# Editing a nanobody against a LytTR-type domain

The target is an HTH LytTR-type domain-containing protein from Ligilactobacillus saerimneri.

Target sequence: MHVSFEPDTNLGPGEISIAVRAAEQTPAITALIHDIHRLVGKSRTVLPVRTNDRVLMLKYQNIILIEVNREVLTITTTDQTITTRGHLHQIVQELGPTFVQVSRYAILNLDHLQALEAGFSGAMVARLSANHRTTVSRRYLKQLEQRLGI

Starting nanobody, numbered sequentially like the target: QVQLQESGGGLVQAGGSLRLSCAASEHTLRIFDLGWFRQAPGKEREFVAAIEVVDDDTYYADSVKGRFTISRDNAKRTQYLQMSSLKPEDTAVYYCAALALIQTNGVTETKTYWGQGTQVTVSS

Co-folded model of the target and the binder:
């Protein structure tokens, strides 16, 4: 098997074309192509969010904080706040590796984490981009600290 | 805004018990921690106990573990500190506290609200 990089000026920035060359398309080649699709698909950068009248495609880099109250998700982005129905445990499965759950009610994006501020004995508040804040439950603090290397 | 009002302080003999209450005025704040602090004469205010509103988990200073219990009644907007096996070194002004997220001119910030304090005196 030979694998190489070949520049192609017809492709846009970040665009990739993969070609599998073989004498014939065997079941093994079909499985390989399927696995390649799965590897590329795992690099999701967008969260689809259903609202009343549309599906919004939210870029992960723009998502600051996701909160839940009584099955209403509030998604705070760099330029807007969106509400939808759902549960944190389901939406966490659709998020990338920079997202960390910090309480029963909140998931934050580490790319938007600016500081941890002390509250009462061992309690923390996460300060996020655009002056957003969320609490870090003491139960979740150890997991957050491990992700931060502290 | 919220106002906190402590009650239940007083004079008690060593080994005795007291229950402090802290009632919050009507408010719309997002409270995430409730707690008790105390300050003895000539000393800095020190942490006593806290309860996390999200999970109802409780936390205590080492000096009061096993003797003090924090609790709350959300319907009454009231938190409690049950103090047992009191010692003379527990003598202090006790303050209740609430830690909230507030929004001021589109900016979210944390704010600690304090009660006025209630005196607890434990005699030998």
């Amino acid at each position: 098997m030979h694998v190489s990089f070949e520049p192609d000026t017809n492709l846009g920035p970040g665009e990739i074309s993969i070609a599998v060359r073989a004498a014939e398309q065997t079941p093994a080649i079909t499985a390989l192509i399927h696995d390649i699709h799965r590897l590329v698909g795992k690099s999701r950068t967008v969260l689809p969010v259903r609202t009343n009248d549309r599906v919004l495609m939210l870029k992960y880099q723009n998502i600051i904080l996701i909160e839940v109250n009584r099955e209403v998700l509030t998604i705070t982005t760099t330029d807007q706040t969106i509400t939808t129905r759902g549960h944190l445990h389901q939406i966490v499965q659709e998020l990338g590796p920079t997202f960390v759950q910090v309480s029963r009610y909140a998931i934050l994006n580490l790319d938007h984490l600016q500081a941890l501020e002390a509250g009462f004995s061992g309690a923390m508040v996460a300060r996020l981009s655009a002056n957003h804040r969320t609490t870090v439950s003491r139960r979740y603090l150890k997991q957050l600290e491990q992700r931060l290397g502290i | 805004q919220v106002q906190l009002q402590e009650s239940g302080g007083g004079l008690v003999q060593a080994g005795g018990s007291l229950r402090l209450s802290c009632a919050a005025s009507e408010h719309t704040l997002r409270i995430f921690d409730l707690g008790w602090f105390r300050q003895a004469p000539g000393k800095e205010r020190e942490f006593v106990a806290a309860i996390e509103v999200v999970d109802d988990d409780t936390y205590y200073a080492d000096s009061v573990k096993g003797r003090f219990t924090i609790s709350r009644d959300n319907a009454k907007r009231t938190q409690y500190l049950q103090m047992s096996s009191l010692k003379p070194e527990d003598t202090a002004v006790y303050y209740c506290a609430a830690l909230a997220l507030i929004q001021t001119n589109g900016v979210t910030e944390t704010k600690t609200y304090w009660g006025q304090g209630t005196q607890v005196t434990v005699s030998s």

Every structure and effect below was computed, not measured, by comparing predicted interfaces.

## The CDR1 and CDR3 contacts

The first step was Arg30Ile, in the binder's CDR1, where the arginine formed a salt bridge with the target's Glu67. Following this edit, the complex showed impaired predicted binding, and the starting design remained the parent sequence. The variant could not be placed on the target with confidence. Isoleucine is short and uncharged, so the loss of the ion pair was a likely cause.

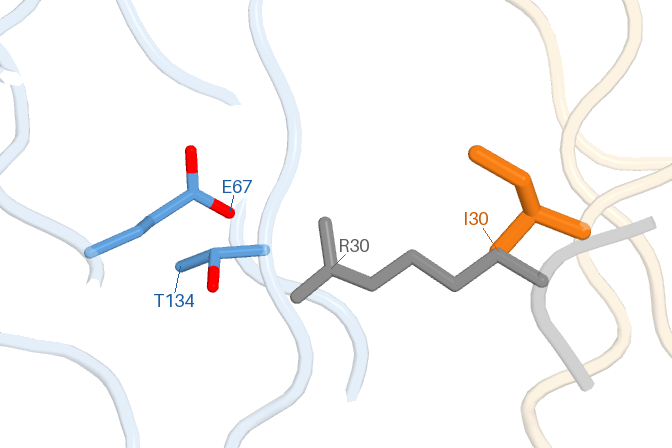
Arg30Ile beside the target's Glu67 and Thr134, with the old side chain gray, the new one orange and target residues blue. In every panel, a dashed line is a polar contact in that particular model; a bond that most other predictions lack is treated as absent in the text.

Next came Leu101Lys+Glu109Ala in CDR3. The leucine lay against the target's Arg133, which the glutamate only grazed. Grafting the pair onto the parent sequence loosened its modelled grip and left no reliable binding geometry. Adding a positive charge and removing a negative one near an arginine may both have been unfavorable, but their effects could not be separated.

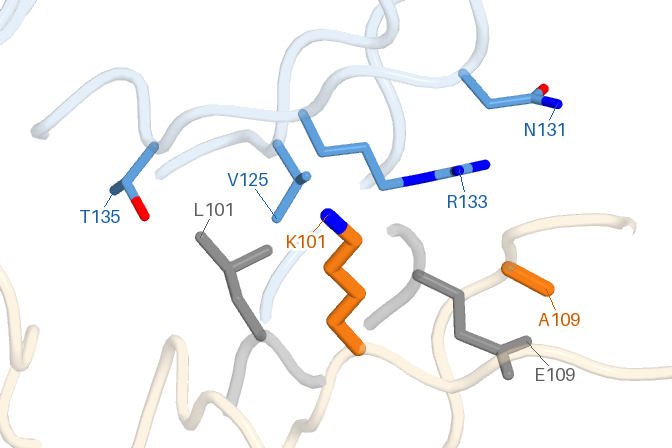
Leu101Lys+Glu109Ala with the target's Val125, Asn131, Arg133 and Thr135.

Phe32Pro replaced a CDR1 ring that rested on the target's Val125 and Thr135. The change was predicted to hurt binding, and the position of the nanobody became uncertain. Proline offers much less nonpolar surface than phenylalanine and also constrains the backbone, so it may have both uncovered this patch and bent the loop.

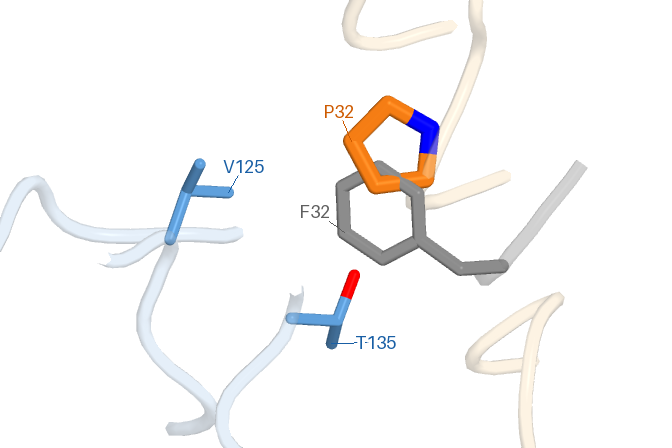
Phe32Pro with the target's Val125 and Thr135.

The fourth step was Asp55Asn+Glu109Asp. The binder's Asp55, in CDR2, touched the target's Arg104 and formed a salt bridge with its Arg139, while Glu109 sat at the fringe of the target's Arg133. The resulting complex showed weaker computed binding. Asn55 made a hydrogen bond to the target's Ser137 but had no charge to pair with Arg139. Asp109 gained a salt bridge to the target's Arg133, yet also came close to the like-charged Glu117. Either the lost pair or the new repulsion could have outweighed the gains.

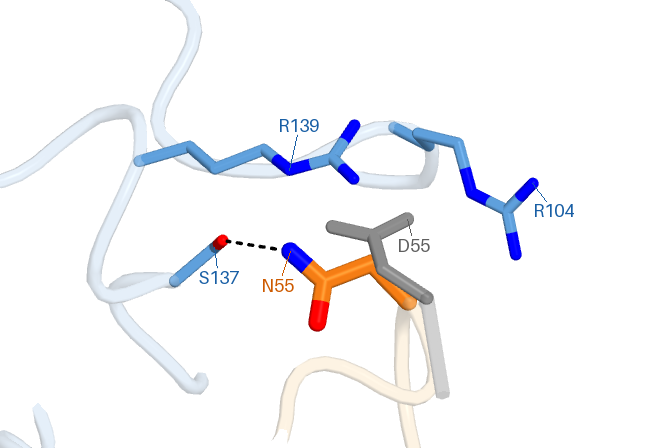
Asp55Asn with the target's Arg104, Ser137 and Arg139.

## Around the target's Phe120 loop

Leu99Gly removed a CDR3 side chain that pressed on the target's Gly119 and Phe120. This edit improved the predicted grip and became part of the parent sequence. The glycine itself hardly reached Phe120, but the binder's Asp33 gained hydrogen bonds to the side chain and backbone of the target's Ser121, and its Phe32 met the target's Gly119. Binder residues Phe32, Phe47 and Val54 lost contact with the target's Thr135, Ser121 and Tyr105, respectively. The leucine had probably crowded the target loop, which could now settle against CDR1. A side chain that touches the target is not necessarily helping.

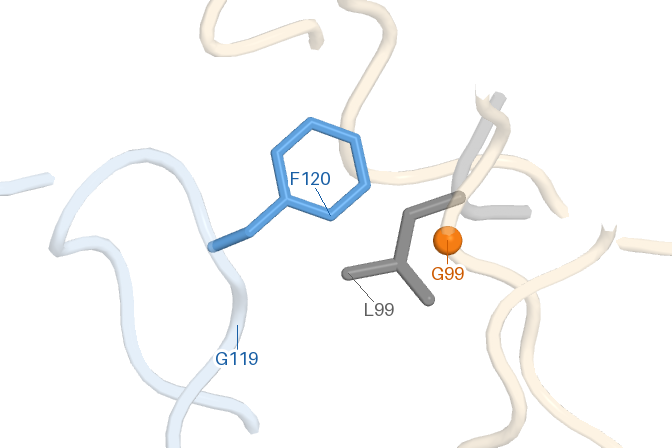
Leu99Gly with the target's Gly119 and Phe120.

The following step, Asp33Gln+Leu34His, altered adjacent CDR1 residues. Asp33 hydrogen-bonded to the backbone of the target's Phe120 and Ser121 and to the serine side chain, whereas Leu34 only brushed Phe120. The change hurt predicted binding severely, and no dependable pose emerged. A short carboxylate is well suited to accepting hydrogen bonds from a loop backbone, and the longer, neutral glutamine may have been unable to copy that arrangement. The histidine could also have contributed.

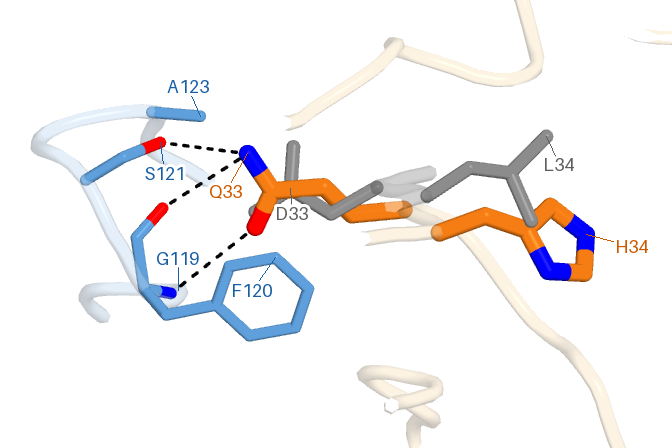
Asp33Gln+Leu34His with the target's Gly119, Phe120, Ser121 and Ala123.

Leu34Val then changed only the binder's leucine, with its faint contact to the target's Phe120. The complex showed impaired binding in the prediction. Valine touched Phe120 just as lightly, so direct contact did not explain the result. In CDR2, Val54 and Asp55 left the target's Ser103, and Asp55 lost a hydrogen bond to the backbone of the target's Arg104, while Val54 and Tyr59 reached the target's Tyr105 and Ser121. Residue 34 often points into a nanobody's core, so the leucine may have supported the loops from beneath.

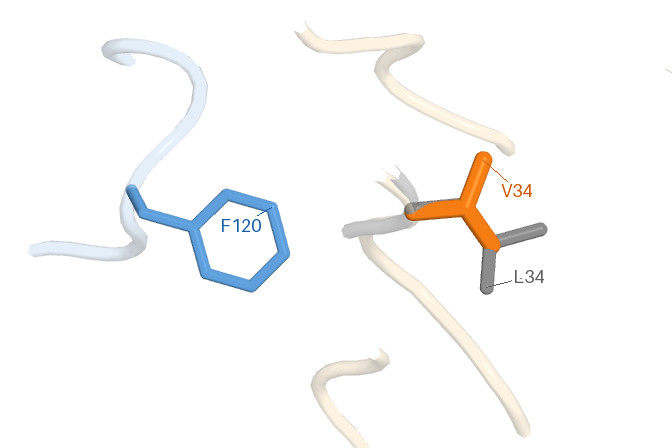
Leu34Val with the target's Phe120.

## The target's arginines and their neighbors

In Asp57Arg+Glu109Asp, the CDR2 aspartate being replaced formed a salt bridge with the target's Arg139, and the CDR3 glutamate was in marginal contact with the target's Glu117. Adding these edits to the parent sequence greatly loosened its predicted grip, with no trustworthy placement of the binder. Reversing the charge opposite an arginine turns attraction into repulsion, which was the likeliest explanation. However, Glu109Asp had also been present in an earlier setback and could not be cleared.

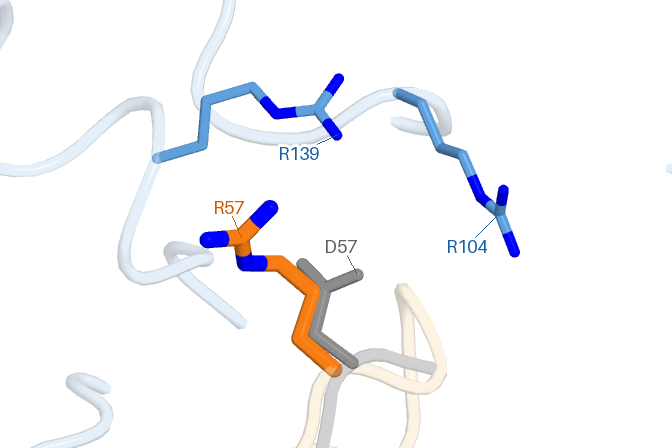
Asp57Arg with the target's Arg104 and Arg139.

Thr108Lys+Thr110Asn replaced two CDR3 threonines. Thr108 hydrogen-bonded to the target's Asn131 and leaned on its Arg133, while Thr110 lay against the target's Glu117 and Val125, with a backbone hydrogen bond to the former. The double change was computed to hurt binding. Lys108 still engaged Asn131 and Arg133, but Asn110 only skimmed its neighbors, and CDR2 lost contacts with the target's Ser103 and Arg104 while gaining one with Tyr105. Asparagine lacks threonine's methyl group and may have fitted the valine poorly, although a lysine beside an arginine could also have been costly.

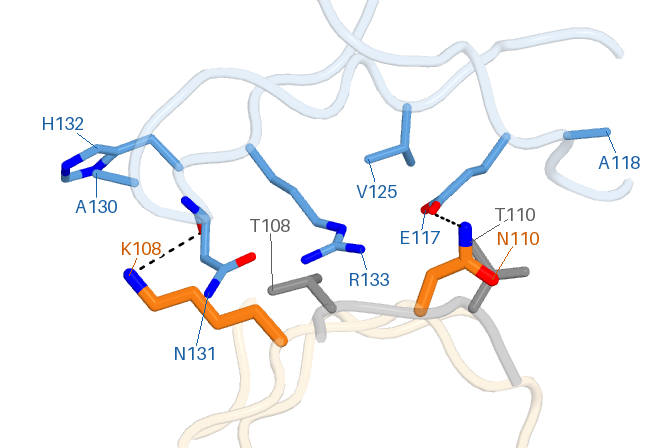
Thr108Lys+Thr110Asn with target residues including Glu117, Val125, Asn131 and Arg133.

## Where CDR2 meets the target's loops

Ala50Tyr enlarged a small CDR2 residue that sat directly against the target's Phe120 and Ser121. Following this edit, predicted binding was much poorer, and the complex had no well-defined arrangement. If a methyl group already filled the available space, an aromatic ring would have pushed the target loop away.

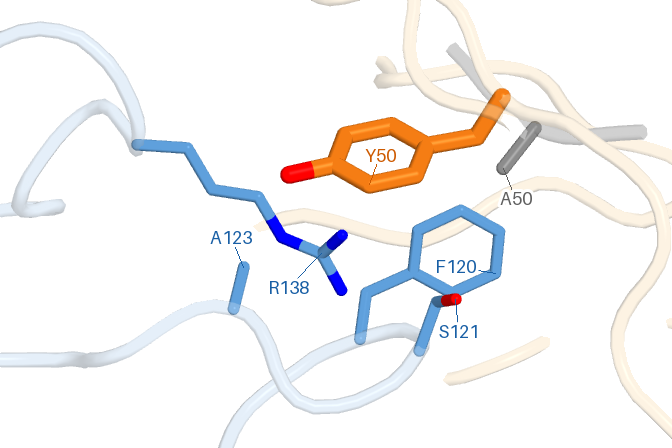
Ala50Tyr with the target's Phe120, Ser121, Ala123 and Arg138.

Ala50Leu+Asp55Gly changed the same alanine beside the target's Phe120 and Ser121, together with an aspartate that by now touched the target's Ser103 and hydrogen-bonded to its Arg104 and Ser137. Grafting on this pair sharply loosened the modelled grip, and again the binder could not be positioned reliably. Crowding by leucine would fit the tyrosine result, but glycine also removed the aspartate's charge and side-chain hydrogen bonds, so the blame remained shared.

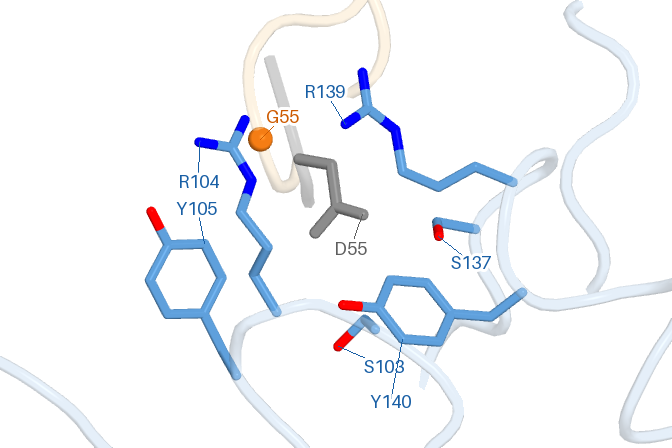
Asp55Gly, overlaid on the pose of the parent sequence, with target residues including Ser103, Arg104, Ser137 and Arg139.

## Across the target's strands

Leu101Ile swapped one CDR3 side chain for its isomer at a site touching the target's Val125 and Arg133. The change helped predicted binding and was carried forward. Isoleucine kept both partners. Elsewhere, the binder's Arg30 gained a hydrogen bond to the backbone of the target's Arg133, and its Thr108 and Val54 settled against the target's Asn131 and Tyr105, although contacts with the target's Gly119 and Ser103 were lost. Branching nearer the backbone may have steadied CDR3 while preserving a nonpolar surface that the earlier lysine would have disrupted.

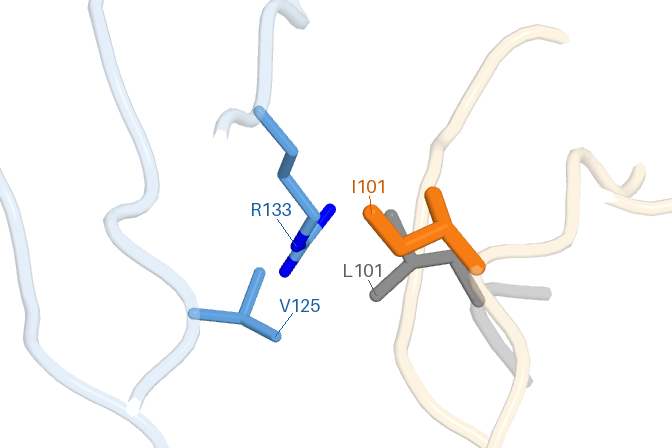
Leu101Ile with the target's Val125 and Arg133.

Tyr59Asn shortened a CDR2 residue that lay along the target's Arg138. With this edit, the complex showed reduced computed binding. Asparagine scarcely reached the target's Arg138 or Ser121, and the binder's Glu52 lost both its contact with the target's Ala123 and its hydrogen bond to the Arg138 backbone. An aromatic face is a good partner for arginine, and the tyrosine probably helped hold this neighborhood together.

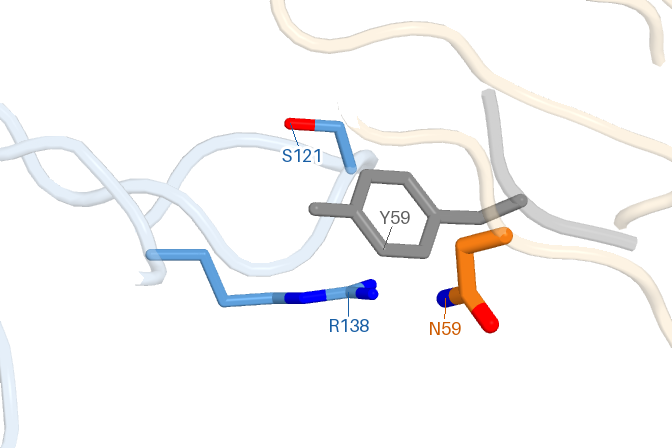
Tyr59Asn with the target's Ser121 and Arg138.

Phe32Tyr+Val54Ile made two small additions. The CDR1 phenylalanine rested on the target's Val125, and the CDR2 valine on its Tyr105 and Thr135. Together the edits tightened the predicted grip, and both entered the parent sequence. Tyr32 stayed on Val125, while Ile54 kept the valine's partners and extended to the target's Ser103 and Ser137. The binder's Thr108 stopped packing against the target's Arg133. Fuller filling of the space around residue 54 was a plausible reason for the gain, but neither edit was tested alone.

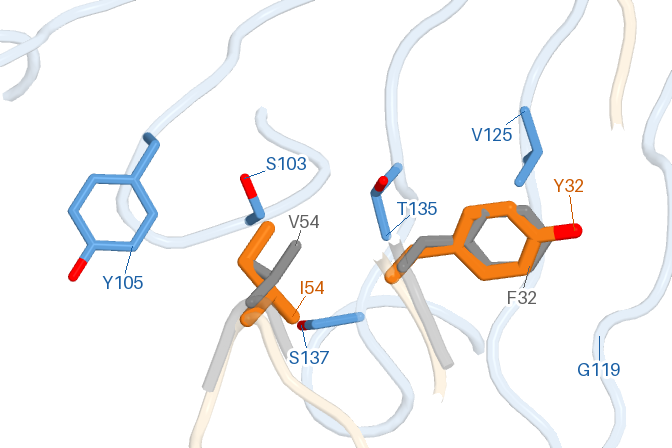
Phe32Tyr+Val54Ile with target residues including Ser103, Tyr105, Val125, Thr135 and Ser137.

## CDR3 along the target's Asn131 and Arg133

Leu34Asn+Thr108Gln combined an edit to the CDR1 leucine that grazed the target's Phe120 with one to the CDR3 threonine that hydrogen-bonded to its Asn131 and Arg133. The combination was predicted to hurt binding. Asn34 remained barely in contact, and Gln108 kept hydrogen bonds to Arg133 but traded Asn131 for the target's His132. The binder's Thr112 left the target's Phe120, while its Tyr59 reached Ser121. As with valine, weakened support at position 34 was a possible cause.

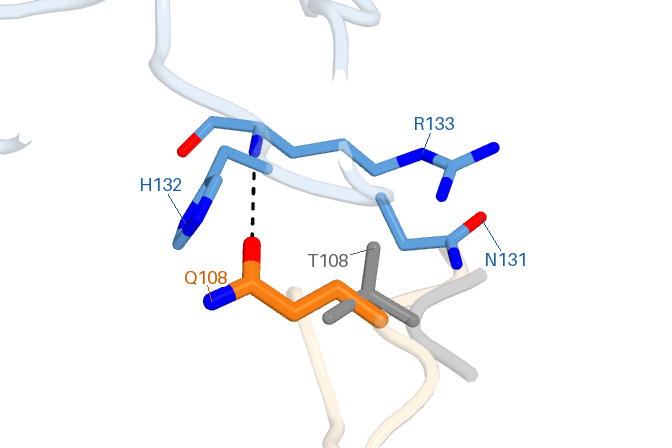
Thr108Gln with the target's Asn131, His132 and Arg133.

Val107Leu+Thr108Gln paired the same threonine replacement with an edit to its CDR3 neighbor, which touched the target's Asn131. Predicted binding was essentially unchanged, and the parent sequence was retained. Leu107 still met Asn131, Gln108 used its backbone to bond to Asn131 and Arg133, and the binder's Thr110 gained a hydrogen bond to the target's Glu117. Backbone bonds can survive a change of side chain, which may explain this tolerance. The result also pointed toward Leu34Asn as the problem in the previous step, unless Leu107 was compensating here.

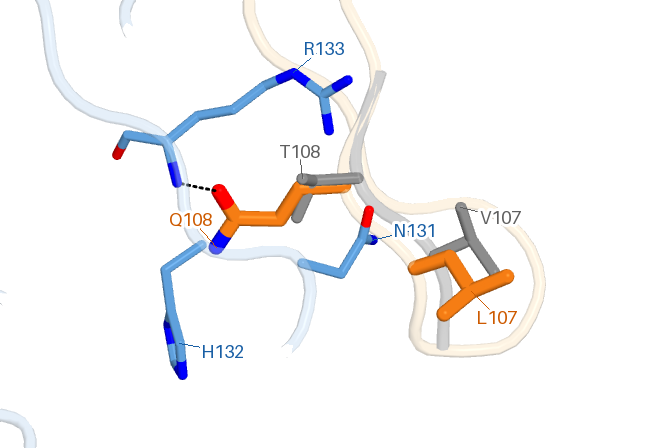
Val107Leu+Thr108Gln with the target's Asn131, His132 and Arg133.

## What the target asks of a binder

The best design carried Phe32Tyr+Val54Ile+Leu99Gly+Leu101Ile. Its interface was modelled with confidence, and its predicted binding was far better than that of the starting nanobody.

Final sequence: QVQLQESGGGLVQAGGSLRLSCAASEHTLRIYDLGWFRQAPGKEREFVAAIEVIDDDTYYADSVKGRFTISRDNAKRTQYLQMSSLKPEDTAVYYCAAGAIIQTNGVTETKTYWGQGTQVTVSS

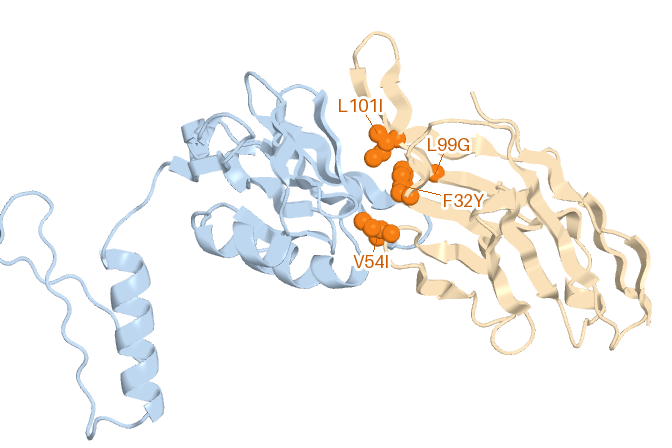
The whole final complex, with the target pale blue, the binder pale orange and side chains that differ from the start as orange spheres.

The predictions favored leaving room for the target's Phe120 and Ser121 loop. That meant glycine at binder position 99, alanine at 50 and aspartate at 33 to supply hydrogen bonds, with the binder's Phe37, Ala97 and Thr112 also surrounding the target's ring. Against the target's strands, they favored an aromatic residue at binder position 32 and isoleucine at 101 over Val125, and isoleucine at 54 across Tyr105 and Thr135, though the gains at 32 and 54 were seen only together.

They also favored complementary partners for the target's charges: the binder's Arg30 for Glu67, its Asp55 and Asp57 for Arg139, and its Tyr59 and Glu52 beside Arg138. Binder positions 107 and 108 tolerated some variation, while Leu34 was best kept despite its slight contact. The edits to avoid, according to the predictions, were added bulk at binder position 50, proline at 32, a small polar residue at 59, and those that removed salt bridges or brought positive charge close to the target's arginines.